A tryptophan sits on a helical stretch of the target, the endodeoxyribonuclease RusA from Acidithiobacillus caldus, with valine and methionine nearby and charged residues on either side. An 88-residue minibinder lays its β-strands across this surface.

Target sequence: MPSITLPYPPSTNRIWRTAGGKTYLPAKVADYKRRAAWVAKMAMRDRPPLTGPVAVRIVLHPVLPKDAEKRRQIWGDYWHLELRCIDLANAEKAAVDALQGVAFEDDKQIVRMVLERGQPVSEGAVFVEWTPFEGVIT

Starting binder: MKLEDFKKEMKIISEEDDGIALESEKGIALGVNFFPDDEDDEDIIKLFAYFMDKDNVVKEKQYKLNKKDLDKKIDEIVELFKEYLKEN

A model of the two together, with the target as the first chain:
Amino acid sequence: MPSITLPYPPSTNRIWRTAGGKTYLPAKVADYKRRAAWVAKMAMRDRPPLTGPVAVRIVLHPVLPKDAEKRRQIWGDYWHLELRCIDLANAEKAAVDALQGVAFEDDKQIVRMVLERGQPVSEGAVFVEWTPFEGVIT
Amino acid sequence: MKLEDFKKEMKIISEEDDGIALESEKGIALGVNFFPDDEDDEDIIKLFAYFMDKDNVVKEKQYKLNKKDLDKKIDEIVELFKEYLKEN
Repeated sequence: MPSITLPYPPSTNRIWRTAGGKTYLPAKVADYKRRAAWVAKMAMRDRPPLTGPVAVRIVLHPVLPKDAEKRRQIWGDYWHLELRCIDLANAEKAAVDALQGVAFEDDKQIVRMVLERGQPVSEGAVFVEWTPFEGVIT
Repeated sequence: MKLEDFKKEMKIISEEDDGIALESEKGIALGVNFFPDDEDDEDIIKLFAYFMDKDNVVKEKQYKLNKKDLDKKIDEIVELFKEYLKEN
């Protein structure tokens, strides 16, 4: 089953310009999309894009704070549920954009999608796996 | 080792204007993707290097460099990849 681990996507909550050519939020988003698409292309190797229905699973891993072990000792095993992170919709858009034209030609092919929040990891991540959908489309 | 010589030892997954991806006989892949820094001087590029084992990126490195140094940086990355192959 092909899968990739994408870098944590930038937030899309705000767009602005800066004098002097500083990076805009749109530029960071464009850079992310190029990187994600390249990683997806490598994961496909010499396999062609899938032509039938596709199932996609996406797991958002929040950024692991430097004091995670201290928080766990104080707050227990569920300490990470209070972490700030991008929402699942942003993670889904990042993953589908990366696979578009690489794993499949058209996102209409996606007939099942599972979105999950996983454990925090250093720097954060978005895990994506995709496979031909073998079930019954109802 | 120069990229052009290294390519002869590898399976080419992809070769584009903005990058190259190669697979060793062990199935471990090297990817290099580069593009201009949209907010900087047009002579400045971002370069991303990936080592991929099966479907997983096992190493990722990011560089910001003058495009005049691109070939040199890619040759350095090729040497890092060759070292990785010996260890794995």

Nothing here is measured in a lab; every structure and every outcome is a computer prediction. That tryptophan is target W38. Swaps are always in the binder, and each round is compared with the reference, the best design so far.

## Round 1

Before N33→L goes on an order sheet, is it predicted to hurt binding? No, it helps. On the binder's third strand, N33 rests against target W38. Leucine keeps that contact and adds target R35, probably because a nonpolar side chain suits both the indole ring and the arginine's hydrocarbon stem. This variant becomes the reference.

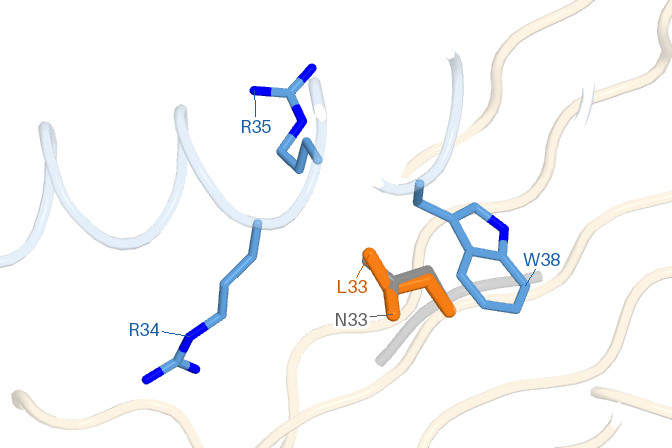
N33→L beside target R34, R35 and W38, with the old side chain gray, the new one orange and target residues blue. Dashes in these pictures mark polar contacts in a single prediction; only those that persist from model to model count as bonds in the text.

## Round 2

Is predicted binding increased, decreased or unchanged by G27→N/K54→R? Essentially unchanged. Binder positions 27, on the third strand, and 54, in a loop, form backbone hydrogen bonds with target R45 before and after. Such bonds plausibly depend little on the side chain. The reference stays.

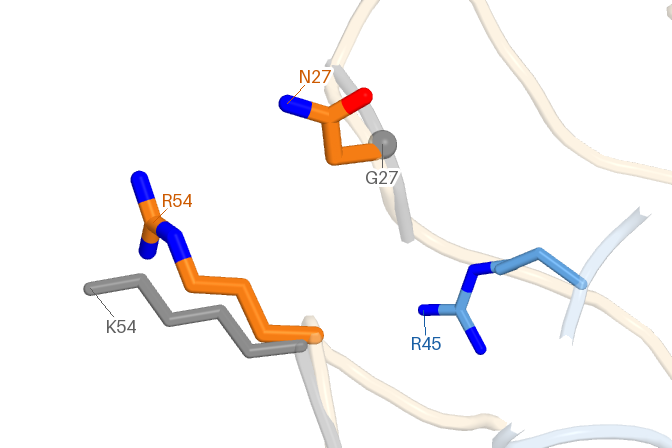
G27→N/K54→R near target R45.

## Round 3

Is I77→V harmful or helpful to the modelled complex? Neither. Position 77, in the binder's second helix, has no lasting target contact with either side chain. Binder D55 loses its contact with target P2, at no evident cost. The swap is not kept.

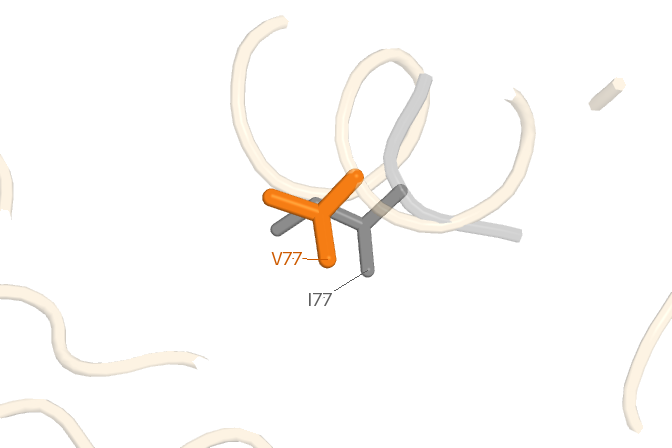
I77→V, with no target residue close enough to draw.

## Round 4

Would the predictions prefer A29→F/Y50→Q over the reference? No, the reference is far better, and the variant cannot be placed reliably. Binder A29 only grazes target M42 and R45, while Y50, on the fourth strand, covers target W38, V39 and M42. Phenylalanine may crowd the first spot, or glutamine may cover the nonpolar patch poorly; the pair cannot tell us which.

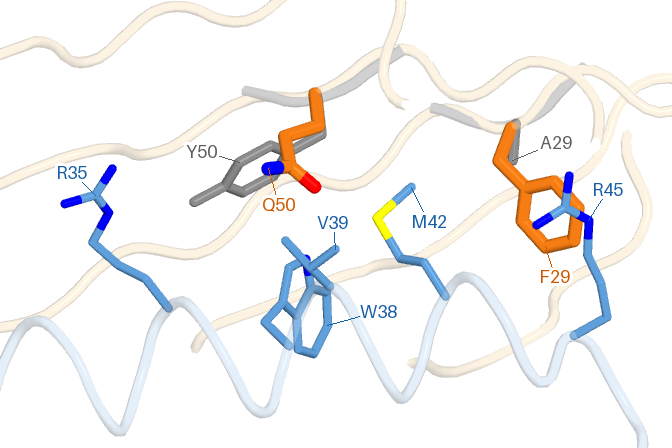
A29→F/Y50→Q laid onto the earlier pose, with target R35, W38, V39, M42 and R45.

## Round 5

With V32→I/E60→A, would the computed complex be more or less stable? About equally stable. Binder position 32 brushes target W38 either way. Alanine removes the salt bridge from E60, on the fifth strand, to target R35, which suggests that this bridge is dispensable. Neither swap is kept.

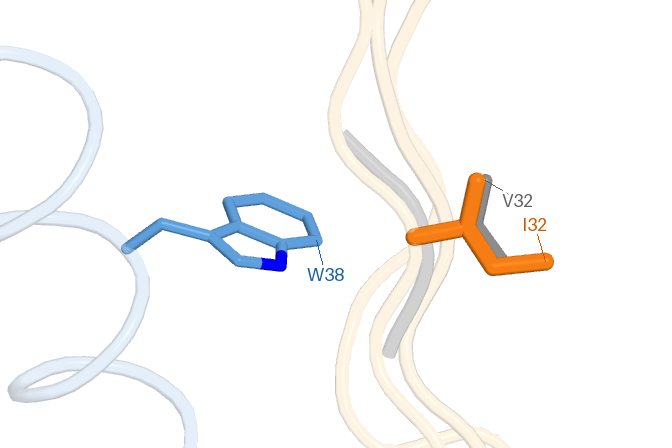
V32→I beside target W38.

## Round 6

Is S14→Y/V32→F expected to hurt binding? Yes, binding suffers. On the first strand, tyrosine presses against target W38 and K41, which serine only skims in the reference; F32 still hardly reaches W38. However, binder K11 and E16 lose their salt bridges to target D46 and K41, and Y50 leaves target M42. The added bulk may disturb the surrounding fit, and the pair is dropped.

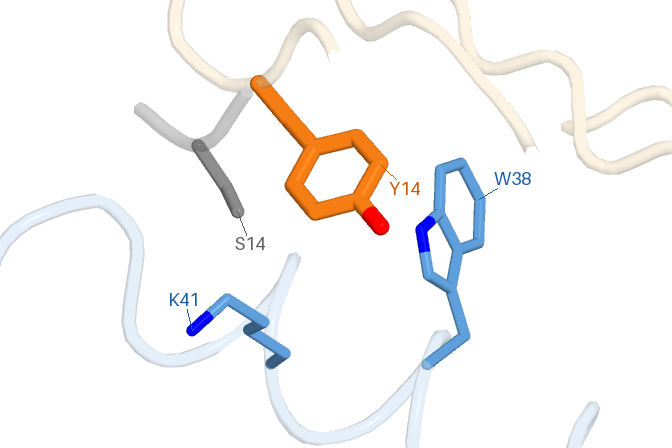
S14→Y beside target W38 and K41.

## Round 7

Does Y84→W raise, lower or preserve predicted binding? It lowers it. Neither ring, in the binder's second helix, makes steady contact with the target. Binder D53 gains a backbone hydrogen bond with target R45, and D55 loses target P2. These contacts do not explain the decline, and the reference stands.

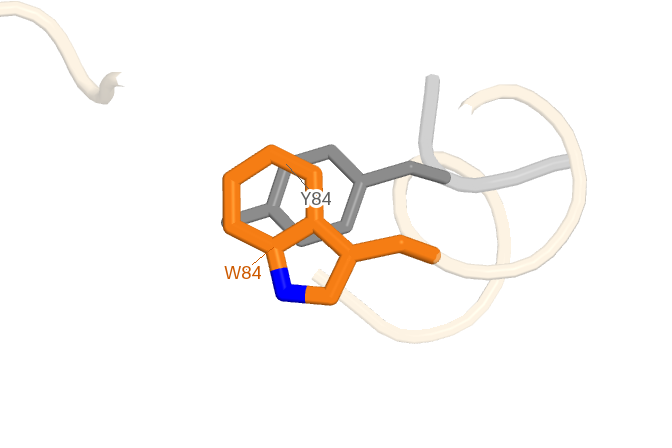
Y84→W, with no target residue close enough to draw.

## Round 8

Does S14→G/K54→R harm or help the modelled complex? It is roughly neutral. Glycine gives up serine's faint contact with target W38 and K41, while R54 keeps the backbone hydrogen bond with target R45. The serine side chain apparently contributes little here. The reference is retained.

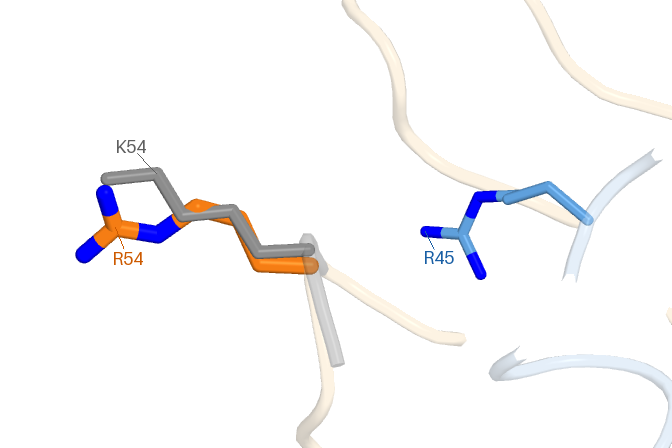
K54→R near target R45.

## Round 9

Would A29→V/F35→I be preferred for engaging the target? Yes, it is predicted to bind better. Valine turns a glancing contact with target M42 and R45 into real packing. Further along the third strand, isoleucine lies against target D31 and R35, where phenylalanine met D31 and R34. Binder E16 switches its salt bridge from target K41 to R34, and binder D18 also pairs with R34.

Both new side chains are β-branched, which suits a strand, and they may simply fit more snugly. Neither can be credited alone, and both are carried forward.

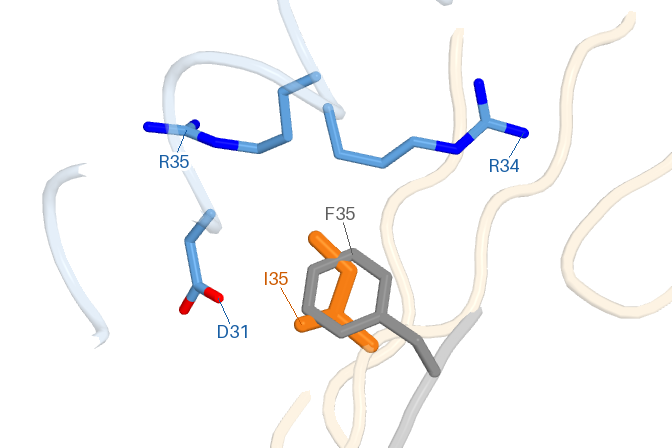
F35→I beside target D31, R34 and R35.

## Round 10

Would D38→E make the computed complex more or less stable? Neither; stability is about the same. Binder D38, in a loop, touches target A27, while the longer glutamate finds no steady partner. That peripheral contact seems to matter little, and the swap is left behind.

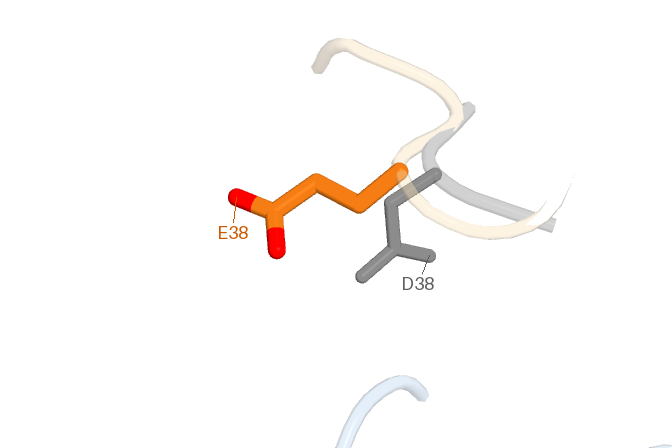
D38→E with the old binder laid onto the new pose and no target residue close enough to draw.

## Round 11

Should we expect E23→F/Y50→F to hurt binding? Yes, severely, and no trustworthy pose emerges. Binder E23, on the second strand, lies against target R45 and forms a salt bridge with it, which phenylalanine cannot do. Y50 loses only its hydroxyl, over target W38, V39 and M42. The lost charge is a plausible cause, but the hydroxyl may matter too. Both swaps are discarded.

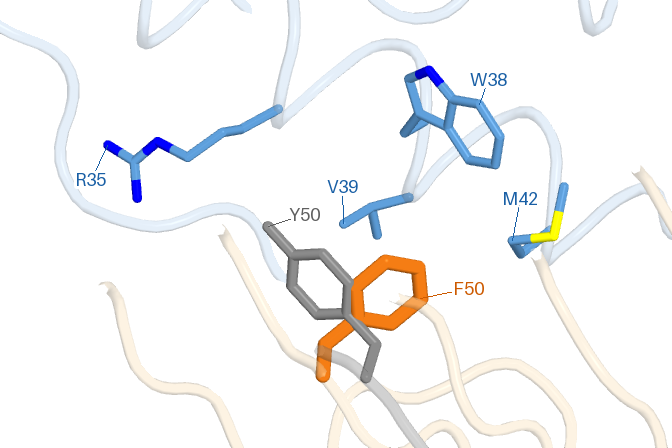
Y50→F with target R35, W38, V39 and M42.

## Round 12

Is predicted binding increased, decreased or unchanged by M52→W? Sharply decreased, with no dependable pose. On the fourth strand, binder M52 nestles against target M42 and A43. A rigid indole is probably too large for the space this flexible chain occupies. Methionine stays.

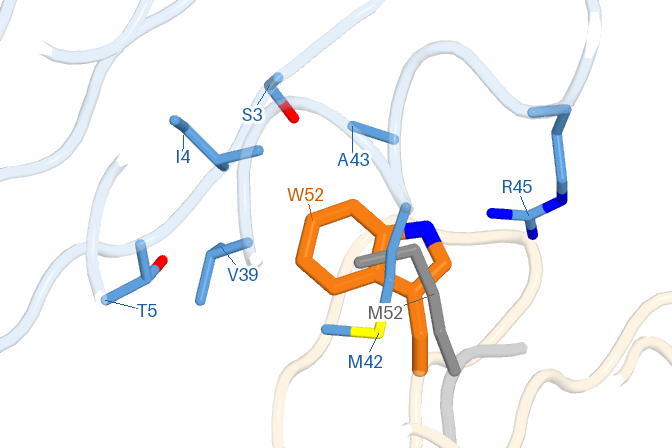
M52→W with target S3, T5, V39, M42, A43 and R45.

## Round 13

Is K11→Y/E16→D harmful or helpful to the modelled complex? Harmful. Tyrosine still touches target D46 but cannot replace lysine's salt bridge. The shorter D16 pairs with target K41 instead of R34, and binder D18 loses R34 too. New contacts elsewhere, including a bridge from binder D55 to target R45, apparently fail to compensate. These first-strand swaps are not kept.

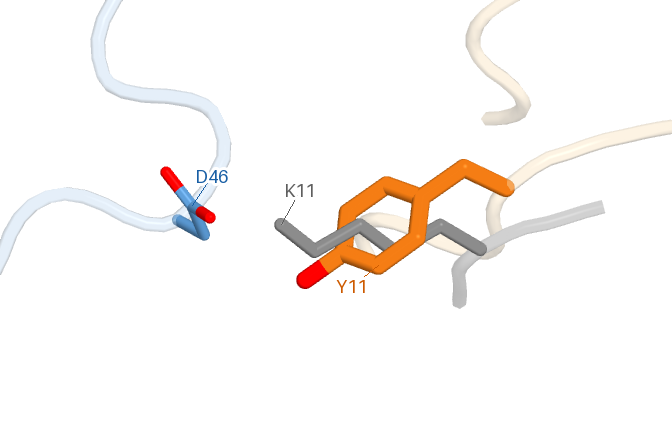
K11→Y beside target D46.

## Round 14

Would the predictions choose I13→Y/F48→S over the reference? No, the reference wins by far, and the variant's position is uncertain. Binder I13 leans on target R45, and F48 on target R35. Serine would strip away much of the surface against one arginine, while tyrosine might crowd the other. Either could be responsible.

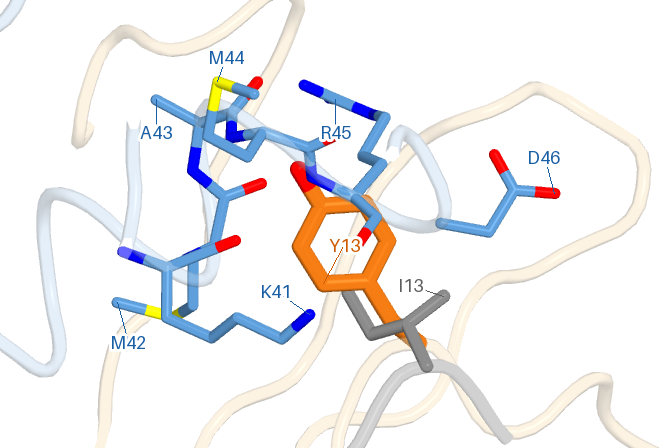
I13→Y laid onto the earlier pose, with target K41, M42, A43, R45 and D46.

## Round 15

With I13→T/M52→T, would the computed complex be more or less stable? About equally stable. T13, β-branched like isoleucine, still meets target R45. T52 loses target A43 and only skims M42, while binder E16, N56 and V57 gain contacts that may compensate. Smaller residues are tolerated in this pairing, but the reference stays.

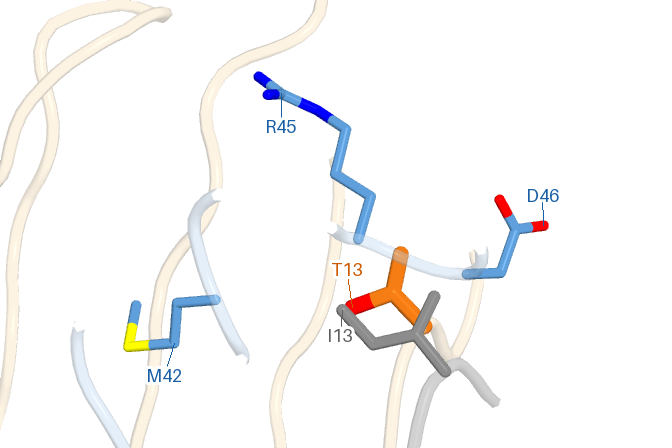
I13→T with target M42, R45 and D46.

## Round 16

Is F48→Y/M52→R predicted to hurt binding? Yes, and badly. Y48 stays against target R35 and adds a hydrogen bond to target D31. R52 trades packing on target M42 and A43 for a hydrogen bond to the M42 backbone. A long, charged residue plausibly suits this nonpolar spot near target R45 poorly, though the tyrosine may share the blame. The pair is dropped.

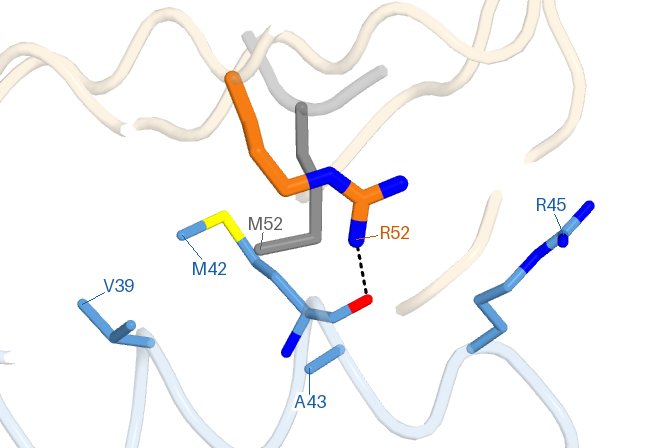
M52→R with target V39, M42, A43 and R45.

## Round 17

Does L30→F/G31→A raise, lower or preserve predicted binding? It raises it. On the third strand, binder G31 hardly reaches target W38 and M42, whereas alanine's methyl group settles against both. Position 30 makes no steady target contact before or after. Binder D53 also takes over from K54 in a backbone hydrogen bond with target R45. Filling a small gap is a likely explanation, though F30 could help indirectly. Both swaps enter the reference.

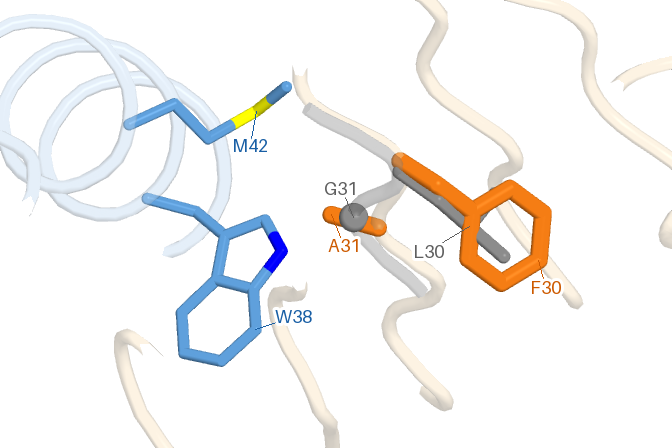
L30→F/G31→A near target W38 and M42.

## Round 18

Does E23→N/V32→Q harm or help the modelled complex? It does serious harm. N23 loses both the packing and the salt bridge with target R45. Q32 moves from grazing target W38 to resting on it, and hydrogen-bonds to the backbone of target R34. The binder shifts, and its K11, I13 and S14 lose target D46, R45 and K41, respectively. As in round 11, E23 may be a missing anchor, but it is never changed alone. Neither swap is kept.

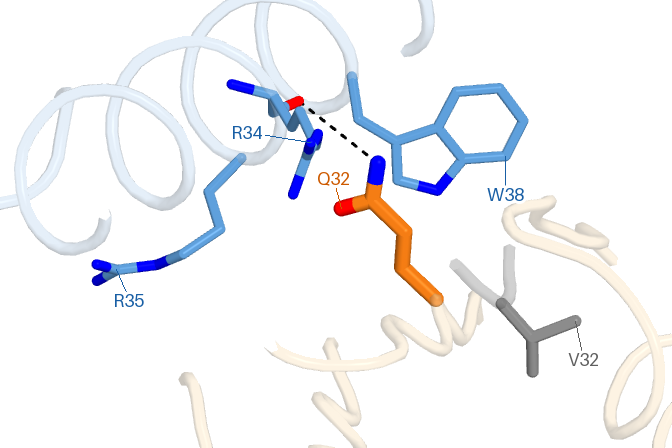
V32→Q with target R34, R35 and W38.

## What this target wants

The overall best is the round 17 design, carrying A29→V/L30→F/G31→A/N33→L/F35→I. It is predicted to bind far better than the start, with a confidently modelled interface.

Final binder: MKLEDFKKEMKIISEEDDGIALESEKGIVFAVLFIPDDEDDEDIIKLFAYFMDKDNVVKEKQYKLNKKDLDKKIDEIVELFKEYLKEN

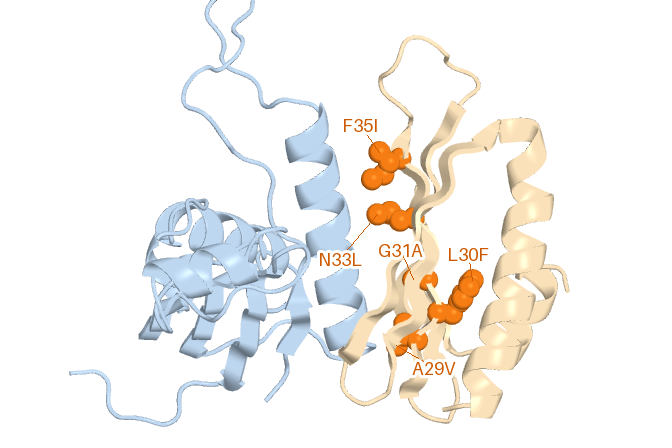
The final complex, with the target pale blue, the binder pale orange and side chains that differ from the start as orange spheres.

The predictions favor small to medium nonpolar side chains along the binder's third strand: V29 against target M42 and R45, A31 against W38 and M42, L33 against R34, R35 and W38, and I35 against D31 and R35. Only the leucine's benefit is shown in isolation.

They also favor keeping the binder's F48 on target R35, Y50 over target W38, V39 and M42, and a slender or small uncharged residue at 52. Around this core, they favor complementary charges, with binder E23 at target R45, K11 at target D46, and E16 and D18 at target R34, while binder E60 appears optional.

The clearest thing to avoid is tryptophan at binder position 52, and it also does harm at 84. Paired swaps counsel against arginine at 52, aromatic rings at 13, 14 or 29, and replacing E23 or Y50. Extra hydrogen bonds alone do not ensure a better prediction; the favored designs fill small gaps around target W38 and M42 while keeping target R45 paired with an acid.